User: The target is a META domain-containing protein from Paracoccaceae.

Target sequence: MRRALLALPLALLACVQTPELRPYPWKLVSIGGKPFAATATFALDESGKRVSGQAPCNTWSGRIVTTPSPEWAIRDVVSTEMACPDLAAEQEFYAGLARATHMAVGIGYLRLTDTKGFTMEFVPLAP

Starting minibinder: SEARQVLINYYLSMFIYNLKEMVKIFLKIMKENGGEPSEEEEKEFEKAFQRFLKSFARLLKALA

The two are predicted to dock like this:
Amino acid sequence: MRRALLALPLALLACVQTPELRPYPWKLVSIGGKPFAATATFALDESGKRVSGQAPCNTWSGRIVTTPSPEWAIRDVVSTEMACPDLAAEQEFYAGLARATHMAVGIGYLRLTDTKGFTMEFVPLAP
Amino acid sequence: SEARQVLINYYLSMFIYNLKEMVKIFLKIMKENGGEPSEEEEKEFEKAFQRFLKSFARLLKALA
């Protein structure tokens, strides 16, 4: 702690002055109340208007729509076109993104929901 | 705006989460070794502190 504390002030100044280029990703851990067995991630960009991540087979991105209030939706999703063994899980993930009408963010969680009880639950994935 | 508010809430939540993780690591070190961390523990705390600082910087940017 003492050695780390003495070195930290210099490292802090350097890191604070350097713009962070990537948002922290969120990892999907459950969808529709069931554990999600493949890898899928979610990140909001610096503007708050775009989302992106890794789906089980592909990278993806989309646009957040918030009008009219209180509407929230992910639209215009595009992805790469790779096939892999997890394509069924990937299709489930994209279907979930298309259903979501609300995003709730709290300490250690991000949740996408619809009005009918569907949920997608994410936890932080450290960089 | 609503997009700005979503962004602020997003980074505020990440900031608080990273702060709690950093404090948890600090308290573990104080409990186990009387405040004398191993080199591995120093690196663990340093990484947590960097994540805290990065999320704080993002929050400040969103507020500006």

Every structure here is predicted, and every binding outcome is inferred from those structures rather than measured.

What does N9D+M14A+L63I do to the binder?

Expert: It is predicted to bind worse than the start. Originally, Met14 rests against target Tyr24 and Trp26, Asn9 grazes target Val105, and Leu63 has no lasting contact. The variant cannot be placed reliably. Shrinking Met14 may remove useful hydrophobic contact, but its effect is not isolated.

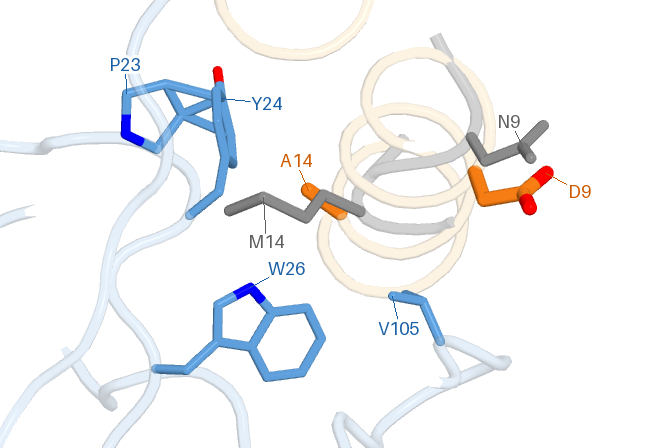
M14A and N9D near target Tyr24, Trp26 and Val105, with old side chains gray, new ones orange and target residues blue. Here and below, any dashes link polar atoms that lie close in one sampled model; a bond that most other predictions lack is treated as absent in the text.

User: What about N18D+F49E+R58L?

Expert: This is expected to help, and it becomes the best design so far. The binder shifts, and Asp18 loses asparagine's faint contact with target Tyr24. Phe49 lies against target Leu8 and Leu12, whereas Glu49 only brushes target Ala11. Leu58 keeps arginine's contact with target Glu46 but leaves target Leu21 and Arg22. Removing a positive charge near that arginine could contribute, though the contacts offer no clear explanation.

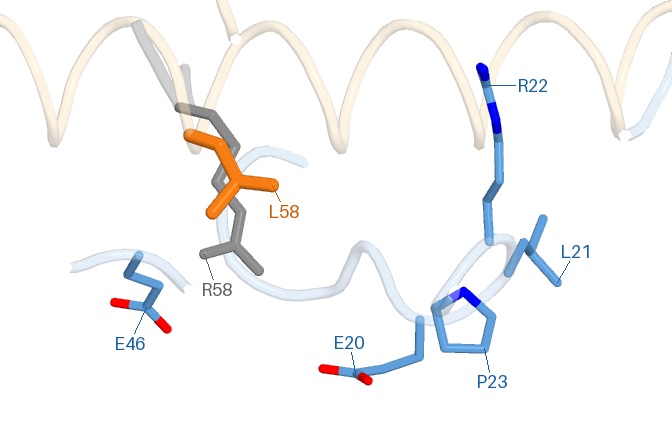
R58L near target Leu21, Arg22 and Glu46.

User: And Y10W+E49D+L58E?

Expert: Predicted binding is far worse, with no dependable placement. Tyr10 nestles among target Trp26, Leu44, Val105 and Leu110, hydrogen-bonding to Trp26 and the Leu44 backbone. Tryptophan is bulkier and lacks the hydroxyl, while Glu58 would put an acid beside target Glu46. Either might matter more than shortening the peripheral Glu49.

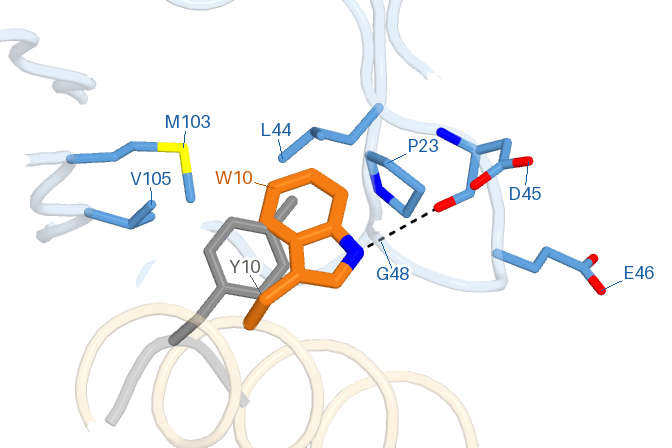
Y10W near target Leu44 and Val105.

User: How does K20Q fare?

Expert: It is expected to enhance affinity and is carried forward. Lysine and glutamine both just skim target Ile107, so local contacts do not explain the gain. Elsewhere, binder Lys47 comes to rest against target Pro127.

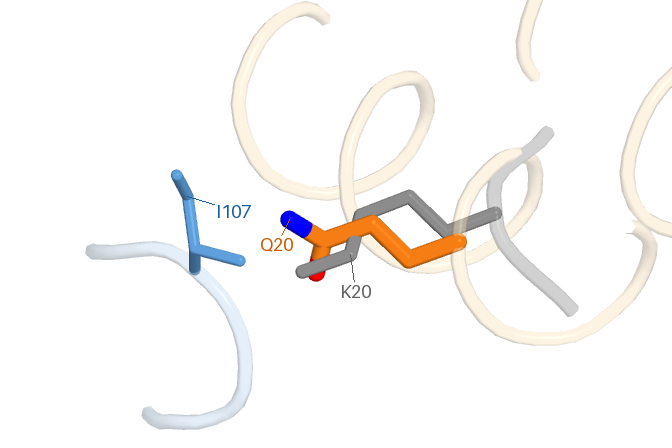
K20Q beside target Ile107.

User: What happens with Y17I+K47L+R51K?

Expert: The combination is expected to hurt greatly. Beforehand, Tyr17 covers target Ile107, Gly108 and Pro124, and Lys47 meets target Pro127. Arg51 contacts target Arg22 and Pro127 and hydrogen-bonds to the target's Leu125 backbone. The variant's position is uncertain, so losing the broad aromatic ring is only one possible cause.

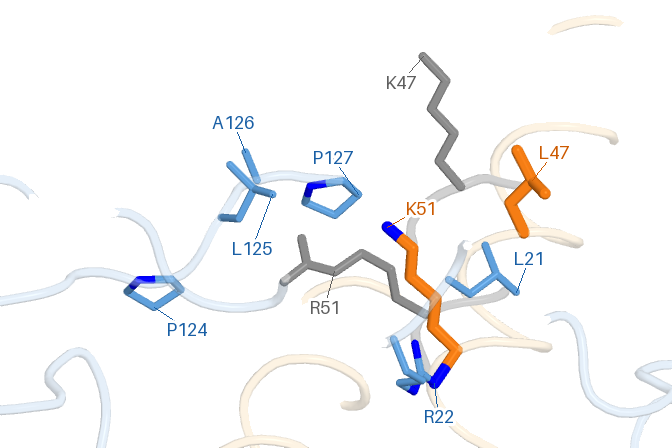
R51K and K47L near target Arg22, Leu125 and Pro127.

User: And Y11N+M14V+Q50E?

Expert: This variant is predicted to bind worse. Asn11 loses tyrosine's hydrogen bonds to the backbone of target Leu44 and Asp45, and Glu50 loses glutamine's contact with target Leu21. As the binder shifts, Val14 meets target Tyr24 and Trp26, where methionine meets Pro25 and Trp26. These effects cannot be separated here.

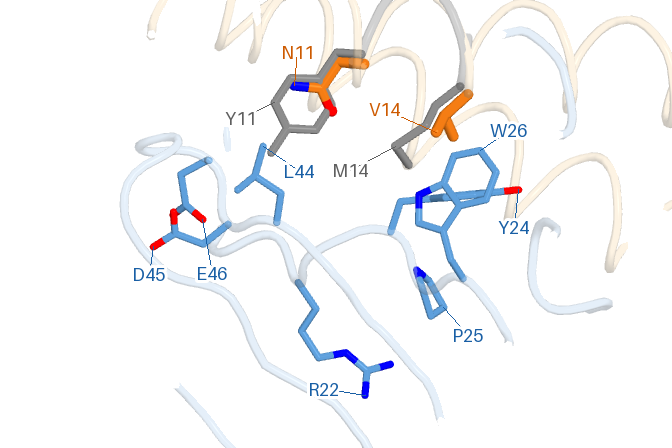
M14V and Y11N near target Pro25, Trp26, Leu44 and Asp45.

User: What does M14A do alone?

Expert: It is expected to reduce affinity sharply. Met14 lies across target Pro25 and Trp26, but alanine reaches only target Tyr24. Binder Tyr10 and Asp18 gain hydrogen bonds to that tyrosine, which apparently cannot replace a long, flexible side chain fitted against nonpolar rings.

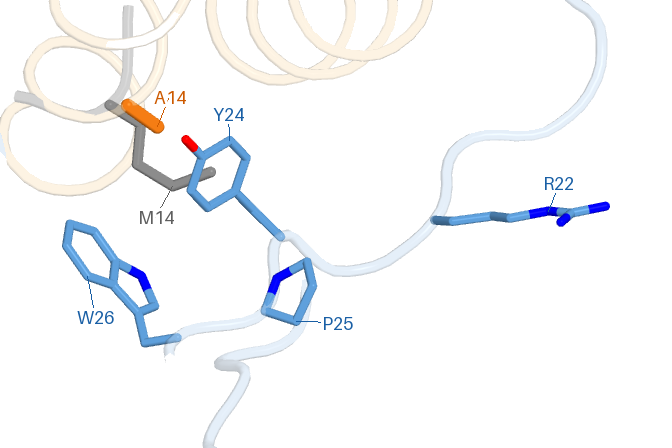
M14A near target Tyr24, Pro25 and Trp26.

User: How about R51I?

Expert: Better binding is predicted, making this the best design so far. Arg51, on the second helix, sits close to the like-charged target Arg22. Isoleucine gives up the hydrogen bond to the target's Leu125 backbone and settles against target Leu21 and Pro127. Relief of repulsion and a better nonpolar fit probably outweigh that loss. Binder Lys54 also gains a salt bridge with target Glu20.

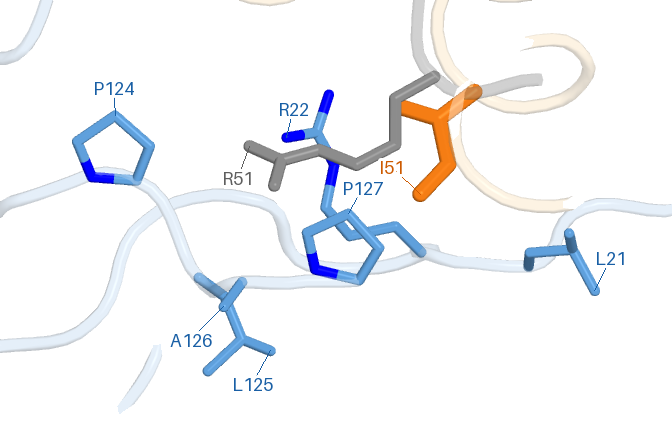
R51I near target Leu21, Arg22 and Pro127.

User: What comes of V6M+M14A+F52V?

Expert: It is expected to hurt. Met6 engages target Met103 more fully than valine does, and position 52 still has no consistent partner. Ala14 again trades target Pro25 and Trp26 for Tyr24, a plausible cause. The shifted binder also loses its salt bridges to target Arg22 and Glu20.

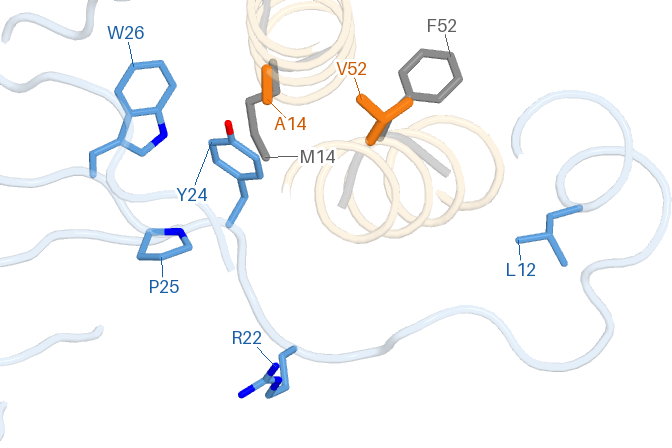
M14A and F52V with target Leu12, Tyr24, Pro25 and Trp26.

User: And M14A alone, now that Ile51 is present?

Expert: It is again predicted to bind far worse. The same ring contacts disappear, and binder Asp18 swaps its salt bridge with target Arg22 for a hydrogen bond to target Tyr24. Methionine's reach appears important in both backgrounds.

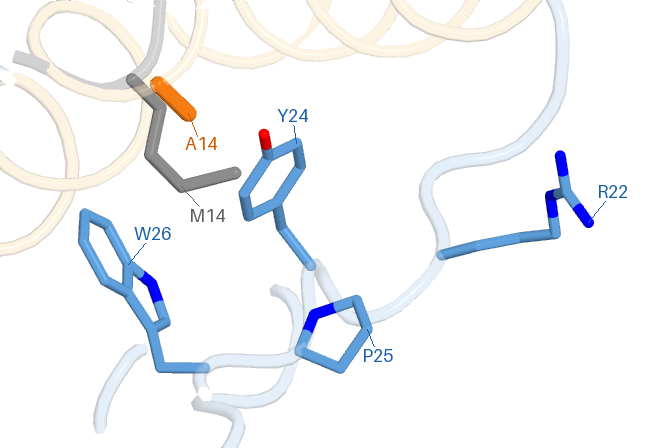
M14A near target Arg22, Tyr24, Pro25 and Trp26.

User: What about F26Y+K47E+Q50E?

Expert: Predicted affinity is about the same, so these are not kept. Tyr26 has less contact with target Leu5 than phenylalanine does. Positions 47 and 50 stay against target Leu21, and Glu50 adds a hydrogen bond to target Thr18. An extra hydrogen bond need not bring a net gain.

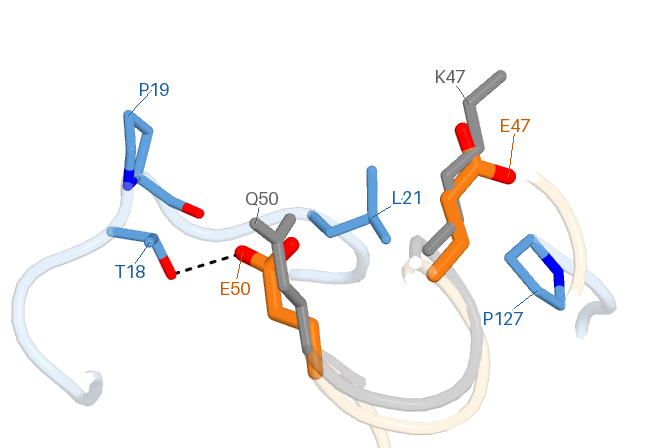
Q50E and K47E near target Thr18 and Leu21.

User: How does V6K+Y11N+I29K fare?

Expert: This set is expected to enhance affinity and is carried forward. Where Val6 only grazes target Met103, Lys6 hydrogen-bonds to its backbone and lies against target Trp72, a setting that suits a long carbon chain with a polar tip. Asn11 gives up tyrosine's backbone hydrogen bonds to target Leu44, Asp45 and Glu46, while position 29 remains unengaged. The binder shifts, bringing Glu2 to target Pro70, Ala3 to target Thr66 and Leu7 to target Gly48. Lys6 may drive the gain, but no variant isolates it.

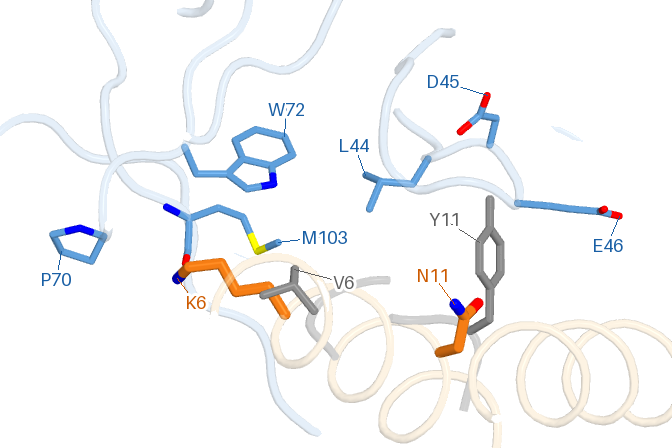
Y11N and V6K near target Leu44, Asp45, Trp72 and Met103.

User: And E2W+A48V+A57F?

Expert: Much weaker binding is predicted, without a trustworthy arrangement. In the best design so far, Glu2 hydrogen-bonds to target Ser69 and touches target Pro70, Ala48 meets target Pro127, and Ala57 has no regular partner. Each substitution adds bulk, so crowding is possible, as is loss of the hydrogen bond.

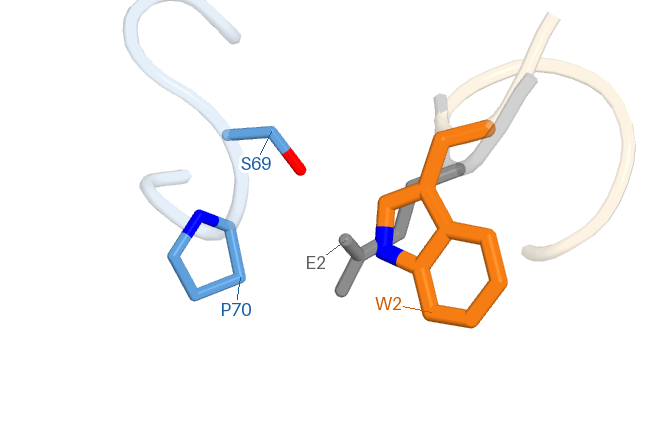
E2W overlaid on the earlier pose, near target Ser69 and Pro70.

User: What does L7S do?

Expert: It is expected to hurt badly. Leu7 sits against target Gly48, and the serine variant has no reliable placement. Glycine leaves the backbone accessible, and a small polar side chain probably cannot cover it as leucine does. Serine may also destabilize the first helix.

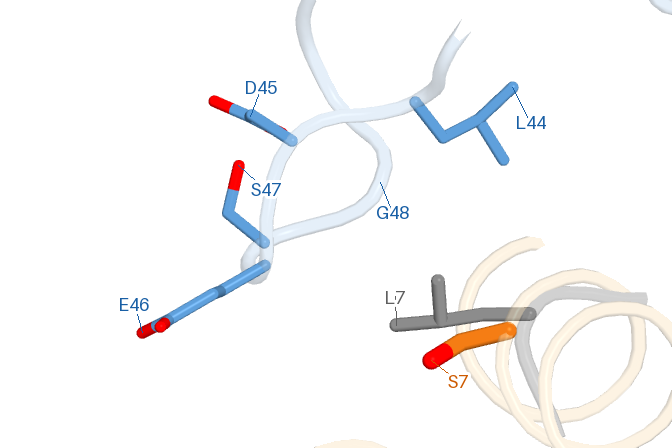
L7S overlaid on the earlier pose, near target Ser47 and Gly48.

User: How about K6M+N9D+I51R?

Expert: A large drop in affinity is expected. Met6 touches target Trp72 and Met103 but lacks lysine's backbone hydrogen bond. Asp9 loses asparagine's bond to the target's Val105 backbone, perhaps because aspartate cannot donate one. In the shifted complex, Arg51 regains target Leu125 but leaves target Leu21 and Arg22, reversing an earlier favorable substitution.

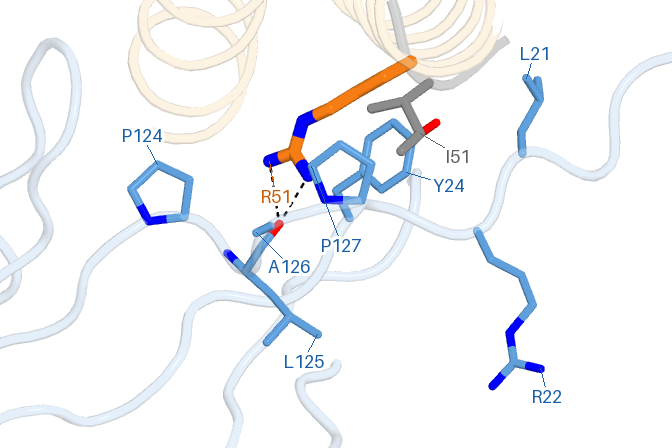
I51R near target Leu21, Arg22, Leu125 and Pro127.

User: And E2W+I16A+L53Y?

Expert: This is predicted to bind far worse. Trp2 loses glutamate's contacts with target Ser69 and Pro70 and merely brushes target Pro68. Position 16 still meets target Ile107, and Tyr53 newly reaches target Leu12 and Cys15. The binder moves, separating Tyr10 from target Val105 and Met14 from target Pro25, which may cost more than the new contacts provide.

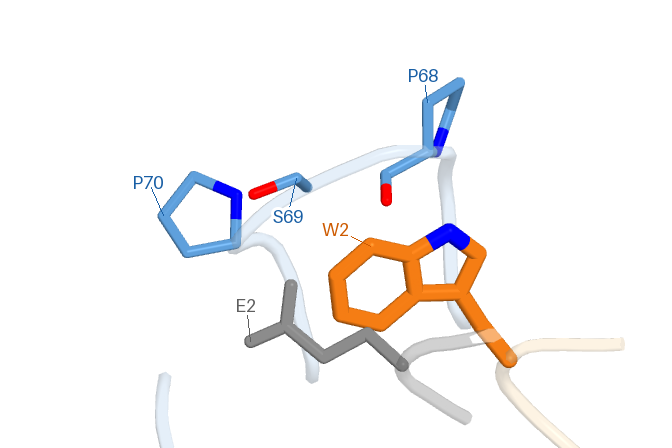
E2W near target Pro68, Ser69 and Pro70.

User: What happens with I16K+E21D+L53H?

Expert: These are expected to reduce affinity greatly, and the binding geometry becomes uncertain. Beforehand, Ile16 leans on target Ile107, Glu21 reaches target Pro127, and Leu53 has no persistent target contact. Putting a charge into the isoleucine pairing could be costly, though the other substitutions may contribute.

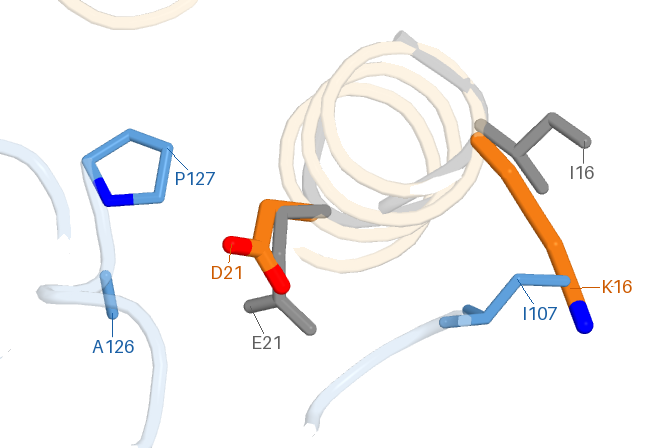
E21D and I16K overlaid on the earlier pose, near target Ile107 and Pro127.

User: What about L7M+K54V+L58T?

Expert: The prediction is far worse binding, with no well-defined placement. Valine cannot keep Lys54's salt bridge to target Glu20, and the replaced leucines, Leu7 and Leu58, contact target Gly48 and Glu46 respectively. Valine and threonine also branch close to the backbone, which may weaken the second helix.

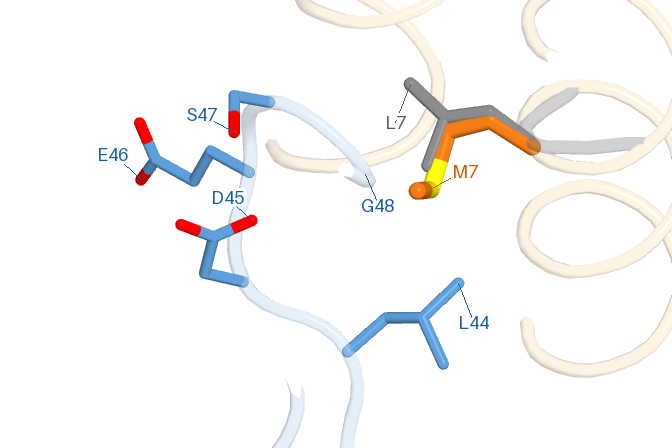
L7M overlaid on the earlier pose, near target Glu46 and Gly48.

User: And K61Y?

Expert: It is expected to hurt severely. Lys61 lies against target Glu46 and forms a salt bridge with it, while the tyrosine variant cannot be positioned with confidence. Losing that charge pairing is the likely reason.

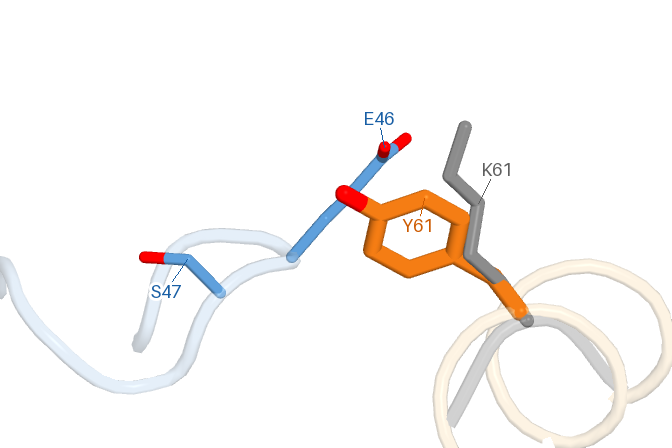
K61Y overlaid on the earlier pose, near target Glu46 and Ser47.

User: Which design is best overall?

Expert: The one carrying V6K+Y11N+N18D+K20Q+I29K+F49E+R51I+R58L. It is predicted to bind far better than the start, with a confidently modelled interface.

Its sequence: SEARQKLINYNLSMFIYDLQEMVKIFLKKMKENGGEPSEEEEKEFEKAEQIFLKSFALLLKALA

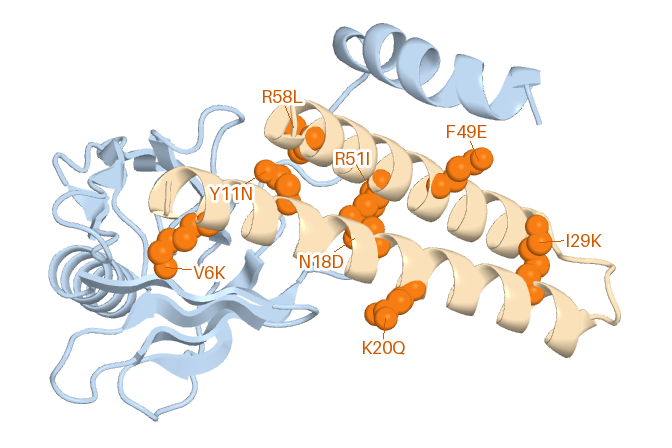
The whole final complex, with the target pale blue, the binder pale orange and side chains that differ from the start as orange spheres.

User: What does this target want from a binder?

Expert: The predictions favor large nonpolar side chains along the first helix. Single substitutions support Met14 against target Pro25 and Trp26, and Leu7 against target Gly48. Contacts and combined substitutions suggest keeping Tyr10 by target Trp26 and Leu44, Ile16 by target Ile107, and Tyr17 by target Gly108 and Pro124. Similar evidence favors hydrogen bonding from Glu2, Lys6 and Asn9 to target Ser69, Met103 and Val105 respectively.

On the second helix, they favor nonpolar Ile51 near target Leu21 and Pro127, and positive Lys61 opposite target Glu46. Salt bridges from Lys54 to target Glu20 and from the first helix's Asp18 to target Arg22 fit this pattern of complementary charge, though neither is tested alone.

The predictions argue against small side chains at binder positions 7 and 14, arginine at 51 beside target Arg22, and losing the positive charge at 61.